Client: What is the target, and where is its site?

Consultant: It is 5-formyltetrahydrofolate cyclo-ligase from Saliterribacillus persicus. The site is a hydrophobic patch bordered by loops, one of them acidic. Everything said here about structures and binding is computed rather than measured.

Client: The target sequence is: MINYLRHNQAALKKREQDIYQHLFQSTIWKNARTIGVTLSMPHEINTYPIIEQAWQEGKYIAVPKTFPETHQLKFYRLQNFNDLRRGFKNIYEPICTDSKIISSNIMDMIIVPGLVYDYSGYRIGYGGGFFDRYLADYTNIKVAILYQAQLKPAIPRDSFDIPVDILITEKKYCCVKKVNDD

The starting binder, with 92 residues, is: MKNKKEEKKLKKQFKKLEKKIDAVFKELKISSTFTPKERENFLKYMEKVYKKFEKMAKKLKGNKKYSDKYERKAEKLKIVYEYFKEIYEDEQ

Predicted starting complex, target first:
Amino acid sequence: MINYLRHNQAALKKREQDIYQHLFQSTIWKNARTIGVTLSMPHEINTYPIIEQAWQEGKYIAVPKTFPETHQLKFYRLQNFNDLRRGFKNIYEPICTDSKIISSNIMDMIIVPGLVYDYSGYRIGYGGGFFDRYLADYTNIKVAILYQAQLKPAIPRDSFDIPVDILITEKKYCCVKKVNDD
Amino acid sequence: MKNKKEEKKLKKQFKKLEKKIDAVFKELKISSTFTPKERENFLKYMEKVYKKFEKMAKKLKGNKKYSDKYERKAEKLKIVYEYFKEIYEDEQ
């Protein structure tokens, strides 16, 4: 029993490591100075090693906080994990001050969260449309990290949904082909 | 004129049911703390909600605008349900 759990844990860690390798070897990562990324929930691919790697390379990290009453996202610079506080039900969030707000044009790429994606880069997120609303005016690179199992041939979409530009799984790195989106 | 009153009623009805989807996504944020029983109950709730949207889509087949709105919500939630069902089965 214990050996089985260790092997399964090692396999799960291997998939994340393959995703990180594809990301860190990419031209978009190497060229990025400032990266927007969420603080991952436990069921998501862990983003904390991505944040650590960015800091080791001298890159800047911005993390989002949602403001439900105004339907806004705002990204805040994160300089170390001591800038986080434990929120409701031990969900971590950034300590938000206006001086730490990072405007969208500063982030060279955003790693966009989602539950399920399709090959055209559309996603089903957590509802509310916060990222689609934010990304409507975002002009730089949108990246999704996901397990291959989260990728479907097609998903239903609404007219305001914004696709990502790049899909990274444990198996591959895919630039999403844009058709008449311009 | 009568279409304006019907439109307001349909919009209100859709928004009322859409709150059930909002509740699902609120629970997803804390789902990592779920016991196996809570996971089972949450999956059952997700299924109940997307099937309610499927029922509304069929009930309103004479109004393509709202039938399509309900169907799209049902399809999205069904996909999320199937993904989490698969995850929970793999972790057993």
């Amino acid at each position: 029993m214990i050996n089985y759990l260790r092997h399964n844990q090692a396999a799960l860690k291997k998939r994340e490591q393959d995703i990180y390798q594809h990301l860190f070897q990419s031209t978009i990562w190497k060229n990025a100075r400032t990266i927007g990324v969420t603080l991952s929930m436990p069921h998501e691919i862990n983003t904390y090693p991505i944040i650590e790697q960015a800091w080791q390379e001298g890159k800047y990290i911005a993390v989002p906080k949602t403001f439900p009453e105004t339907h806004q996202l705002k990204f805040y610079r994160l300089q170390n994990f001591n800038d986080l506080r434990r929120g409701f039900k031990n969900i971590y969030e950034p300590i938000c001050t206006d001086s730490k707000i990072i405007s969208s044009n500063i982030m060279d790429m955003i790693i966009v969260p989602g539950l399920v994606y399709d090959y055209s880069g559309y996603r089903i997120g957590y509802g509310g449309g916060f990222f689609d609303r934010y990304l409507a005016d975002y002009t730089n690179i949108k990246v999704a990290i996901l397990y291959q199992a989260q990728l479907k041939p097609a998903i239903p979409r609404d007219s305001f949904d914004i696709p990502v530009d790049i899909l990274i799984t444990e198996k591959k790195y895919c630039c999403v082909k844009k058709v008449n989106d311009d | 004129m009568k279409n304006k009153k019907e439109e307001k009623k349909l919009k209100k009805q859709f928004k009322k049911l859409e709150k059930k989807i909002d509740a699902v996504f609120k629970e997803l944020k804390i789902s990592s703390t779920f016991t196996p029983k809570e996971r089972e109950n949450f999956l059952k709730y997700m299924e109940k909600v997307y099937k309610k949207f499927e029922k509304m889509a069929k009930k309103l087949k004479g109004n393509k605008k709202y039938s399509d709105k309900y169907e799209r919500k049902a399809e999205k939630l069904k996909i999320v349900y199937e993904y989490f069902k698969e995850i929970y089965e793999d972790e057993q």

How do they meet?

Consultant: From the binder's first helix, F25 rests against target L115, Y126 and G127. From its third, I79 nestles among target V116, I124, I155 and P156. Binder R72 forms a salt bridge with target D158, and binder K76 with D158 and D161. This is our initial reference, meaning the best design so far, on which each candidate is built.

Client: With the substitutions F25Y, S32T and K76Y, what would you anticipate?

Consultant: A large predicted decline. No reliable pose emerges, so the new contacts are unknown. Tyrosine cannot reproduce K76's salt bridges, and F25Y brings a hydroxyl to a greasy patch; either might contribute.

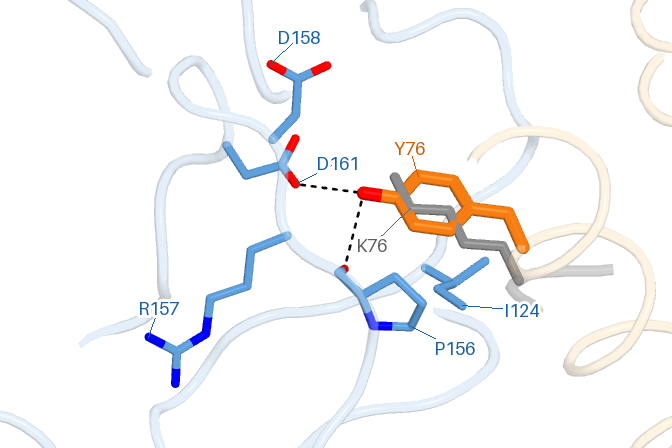
Binder K76Y near target I124, P156, D158 and D161, with the old side chain gray, the new one orange and target residues blue. Here and below, any dashes link polar atoms that lie close in one sampled model; the text goes by what most predictions agree on, which may be fewer bonds.

Client: Is a candidate with S32Y, E75K and Y83E tighter or looser than the reference?

Consultant: Looser, by prediction. Y32 gains a hydrogen bond to the target's K89 backbone, and K75 still touches P156. E83 trades contact with target Q150 for a salt bridge to K152, while binder F84 leaves L115. The new polar links may not repay the lost aromatic packing.

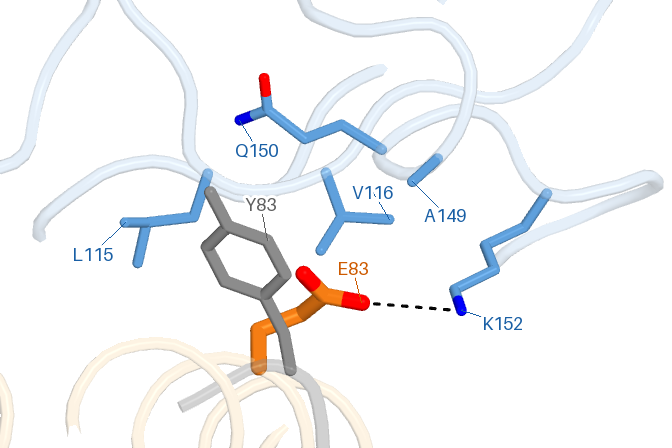
Binder Y83E with target V116, Q150 and K152.

Client: Is the binder improved by L28F, K29G, S31A and E75P?

Consultant: It appears not; predicted binding is far worse, with no dependable placement. K29G removes the side chain lying against target M41, and both glycine and proline tend to destabilize helices, a plausible cause.

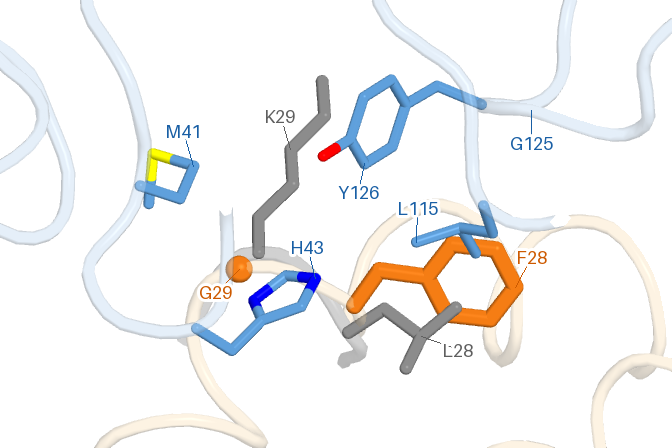
Binder L28F and K29G near target M41, H43 and Y126.

Client: Is a candidate with F25L, R72W and V80W going to bind worse?

Consultant: Yes, much worse in the model, and its position is unresolved. R72's salt bridge is forfeited, and tryptophan may be too bulky where V80 meets target L115.

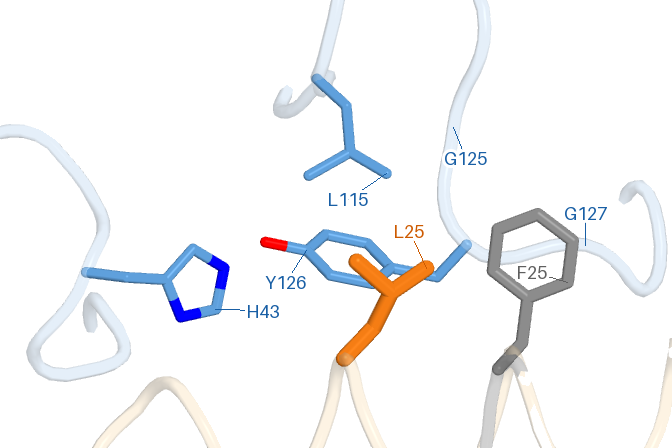
Binder F25L laid onto the reference's pose, near target L115, Y126 and G127.

Client: Tell me whether K29Y, S32Y and F84M affect binding.

Consultant: They don't appear to, in the predictions. Y29 extends from target M41 to I91 and Y126, and Y32 spreads over M41, P42 and H43. But the binder shifts, and its positions 80 and 84 both lose L115. Gains at the rim may cancel losses at the center.

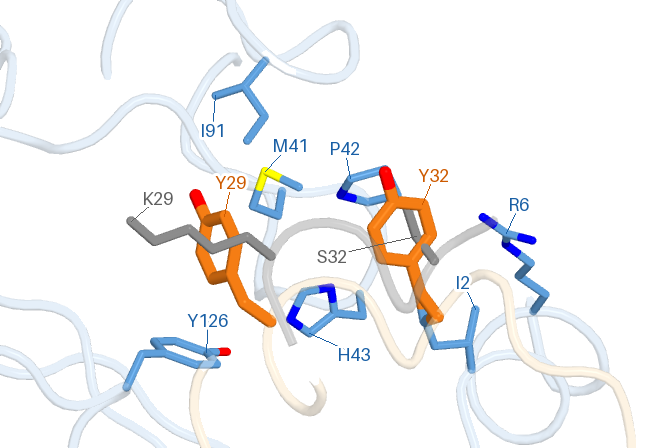
Binder K29Y and S32Y with target M41, P42, H43, I91 and Y126.

Client: Would L28I, K29S, I30V and K76F tighten or loosen the grip?

Consultant: Loosen it greatly, the model suggests, leaving no trustworthy pose. Shorter side chains could lose target M41 and K89, and phenylalanine puts an uncharged ring beside the target's aspartates. Their separate effects are unknown.

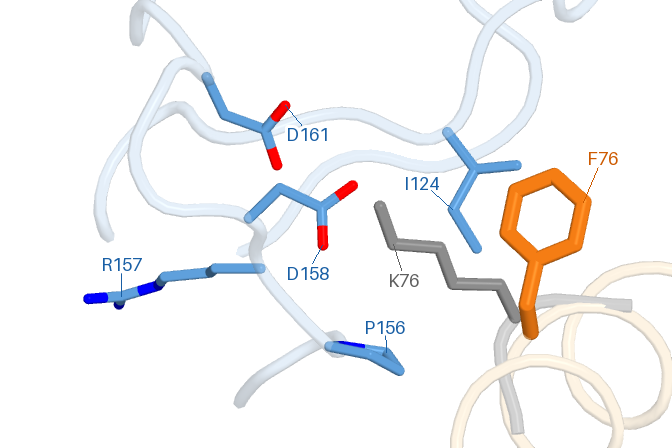
Binder K76F near target I124, P156, D158 and D161.

Client: What would you expect from K29Y, S32I and K76R?

Consultant: A predicted decline. Y29 exchanges target M41 for Y126, and I32 leans on P42. R76 keeps lysine's salt bridges and adds a hydrogen bond to the P156 backbone. These contacts look reasonable and don't readily explain the result.

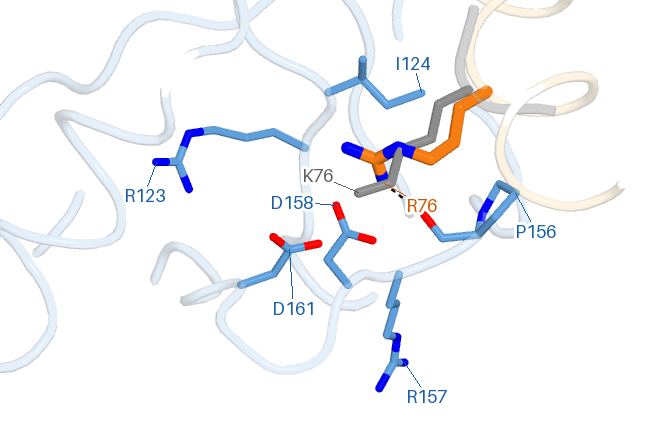
Binder K76R with target I124, P156, D158 and D161.

Client: Do F25R, E75F, K76E and Y83F make a tighter or a looser binder?

Consultant: A far looser one, as computed, with no credible arrangement. F25R brings charge to the hydrophobic patch, and K76E would face the target's acidic D158 and D161, so both are suspects.

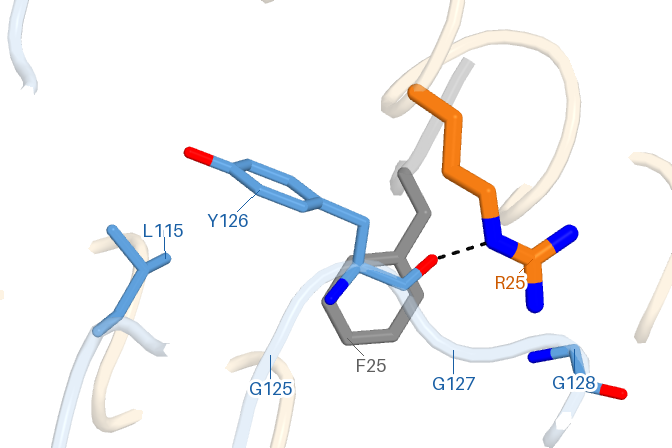
Binder F25R near target L115, Y126 and G127.

Client: Do K26D, L28V and E86Y improve the binder?

Consultant: It appears so; predicted binding improves, and this becomes the reference. L28 only grazed target H43 and L115, whereas V28 sits against H43 and Y126 and hydrogen-bonds to H43 through its backbone. The smaller side chain may let the helix settle closer. Y86 newly reaches target A149, although binder F84 loses L115. Position 26 has no lasting contact before or after. No substitution can claim the gain alone.

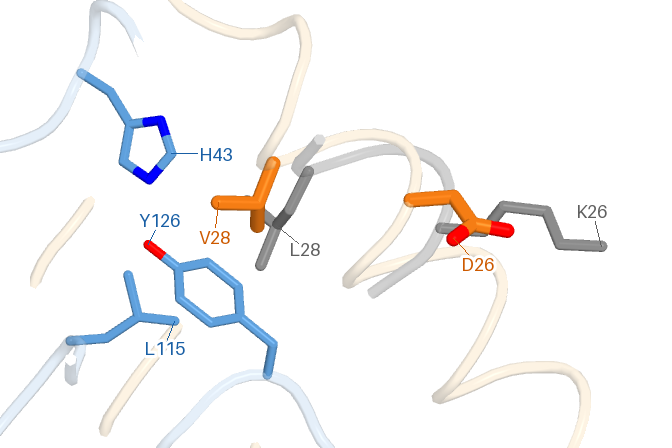
Binder L28V and K26D, with target H43, L115 and Y126.

Client: Will F25L, R72E and E82L make it bind worse?

Consultant: Yes, far worse by prediction, and the reference stays. L25 keeps target Y126 and G127 but loses L115, and binder V28 loses its hydrogen bond. E72 replaces attraction to target D158 with likely repulsion. Position 82 remains off the interface.

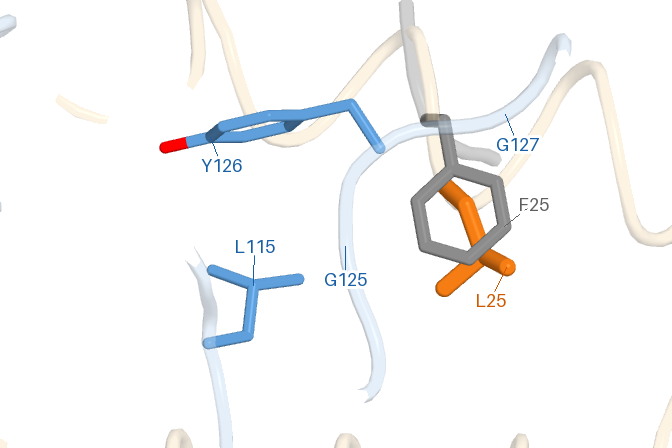
Binder F25L with target L115, Y126 and G127.

Client: Tell me whether I87K, D90E and Q92N change anything.

Consultant: They seem to: modelled binding improves, and all are carried into the new reference. Position 87 has no stable target contact either way, position 90 moves from brushing target Y4 to brushing R15, and position 92 loses its faint touch on Y4. Such slight contacts don't explain the gain.

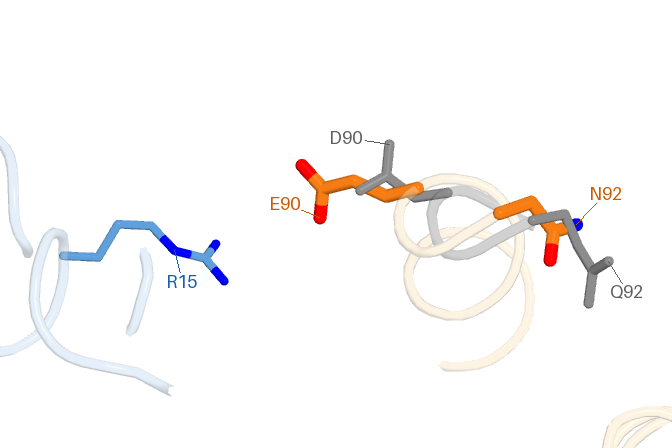
Binder Q92N and D90E, with target R15.

Client: Would F25D, S31A and E75Q tighten or loosen the hold?

Consultant: Loosen it sharply, according to the prediction. D25 retains only target Y126, A31 drifts from H43, and Q75 still meets P156. Binder V28 and V80 also lose packing against H43 and I124, respectively. A short, charged side chain probably covers the hydrophobic patch poorly.

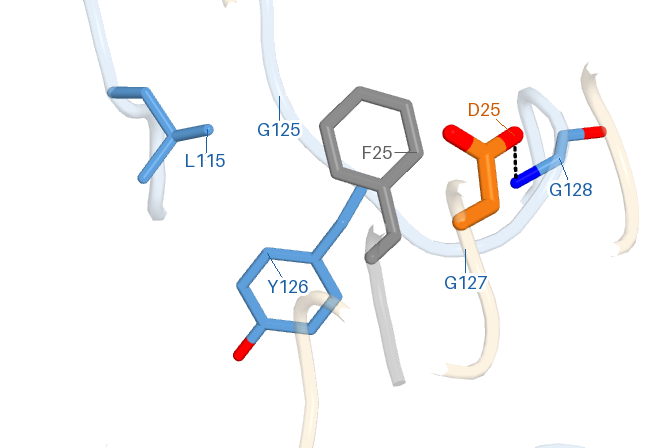
Binder F25D with target L115, Y126 and G127.

Client: If you tried F25M, R72Y, K73Q and Y88F, what would you anticipate?

Consultant: A predicted improvement, making this the reference. Flexible, nonpolar M25 gives up target G127 but holds L115 and Y126. Y72 abandons the D158 salt bridge, lies against P156 and R157, and hydrogen-bonds to D161, a job suited to a ring bearing a hydroxyl. Positions 73 and 88 stay clear of the target. Binder E90 gains a salt bridge to R15 and binder K29 reaches Y126, while K76 loses its salt bridges, so those seem dispensable here. The credit belongs to the set.

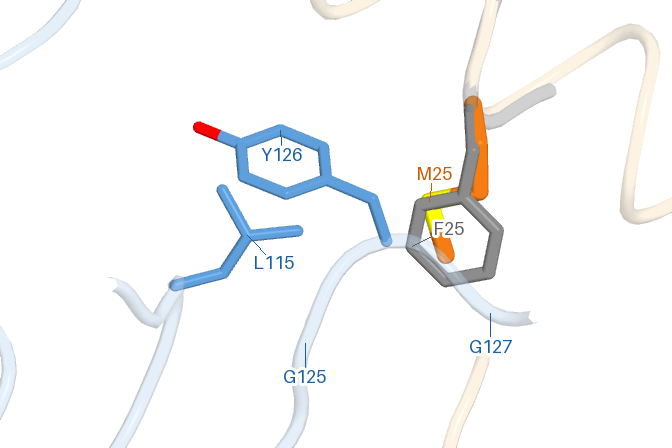
Binder F25M with target L115, Y126 and G127.

Client: Relative to that reference, is a candidate with Y72E, E75D and K76R tighter or looser?

Consultant: Much looser, in the model. E72 merely skims target P156, R157 and D158, without the hydrogen bond to D161, and the shorter D75 hardly reaches P156. R76 adds a hydrogen bond to the P156 backbone, apparently too little to offset thinner packing and an acid beside an acidic loop.

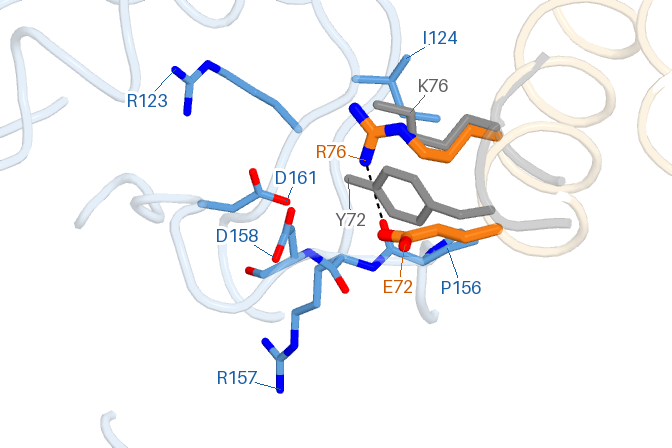
Binder K76R and Y72E with target P156, R157, D158 and D161.

Client: Is the binder improved by Y72W, K76W and E90W?

Consultant: It appears not; computed binding falls steeply, and the pose is uncertain. The tyrosine hydroxyl and the salt bridge to target R15 are gone, and neighboring tryptophans may crowd the loop around P156.

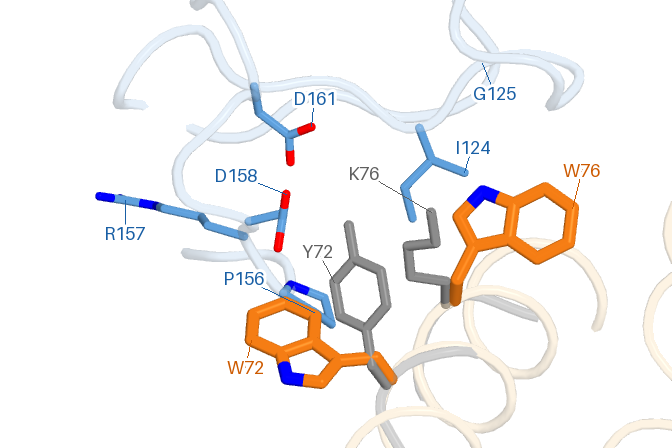
Binder Y72W and K76W laid onto the reference's pose, near target I124, P156 and D161.

Client: Is a candidate with M25Q, D26N, K29R and N92Q going to bind worse?

Consultant: Yes, it is predicted to. Polar Q25 keeps target Y126 but loses L115. R29 only grazes M41 and H43, where lysine lay against M41 and Y126. N26 loses a faint touch on K89, and Q92 lacks the backbone hydrogen bond to Y4 that N92 makes in the current reference. Other binder residues gather around Y126, seemingly without compensating.

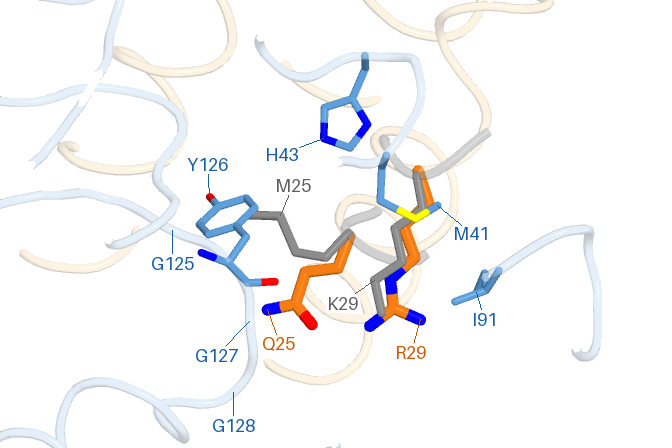
Binder K29R and M25Q with target M41, H43 and Y126.

Client: Which design is best overall?

Consultant: The one carrying F25M, K26D, L28V, R72Y, K73Q, E86Y, I87K, Y88F, D90E and Q92N. It is predicted to bind far better than the start, with a confidently modelled interface.

Its sequence is: MKNKKEEKKLKKQFKKLEKKIDAVMDEVKISSTFTPKERENFLKYMEKVYKKFEKMAKKLKGNKKYSDKYEYQAEKLKIVYEYFKYKFEEEN

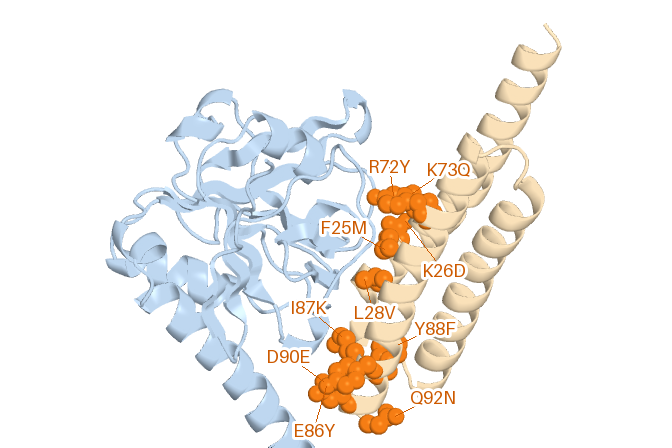
The final complex, with the target pale blue, the binder pale orange and side chains that differ from the start as orange spheres.

Client: So what does this target want from a binder?

Consultant: The predictions favor a nonpolar center. On the binder's first helix, that means methionine or phenylalanine at 25 against target L115 and Y126, compact valine at 28 beside H43, and lysine at 29 lying along M41. On the third helix, I79, V80 and F84 together cover target L115, V116, I124 and I155, with Y83 and Y86 reaching A149. I79 is never varied, so its role rests on contacts alone.

Around the target's P156 loop, they favor tyrosine at binder position 72, for packing plus a hydrogen bond to D161, and the long side chains of E75 and K76. At the edge, binder E90 pairs with target R15.

They disfavor candidates with polar or charged residues at 25, acids at 72 or 76, aromatic rings at 76, or glycine and proline within the helices. Extra rim contacts bring no predicted gain where packing against L115 also slips without other compensation. Since substitutions always come in groups, these preferences are inferences about each position.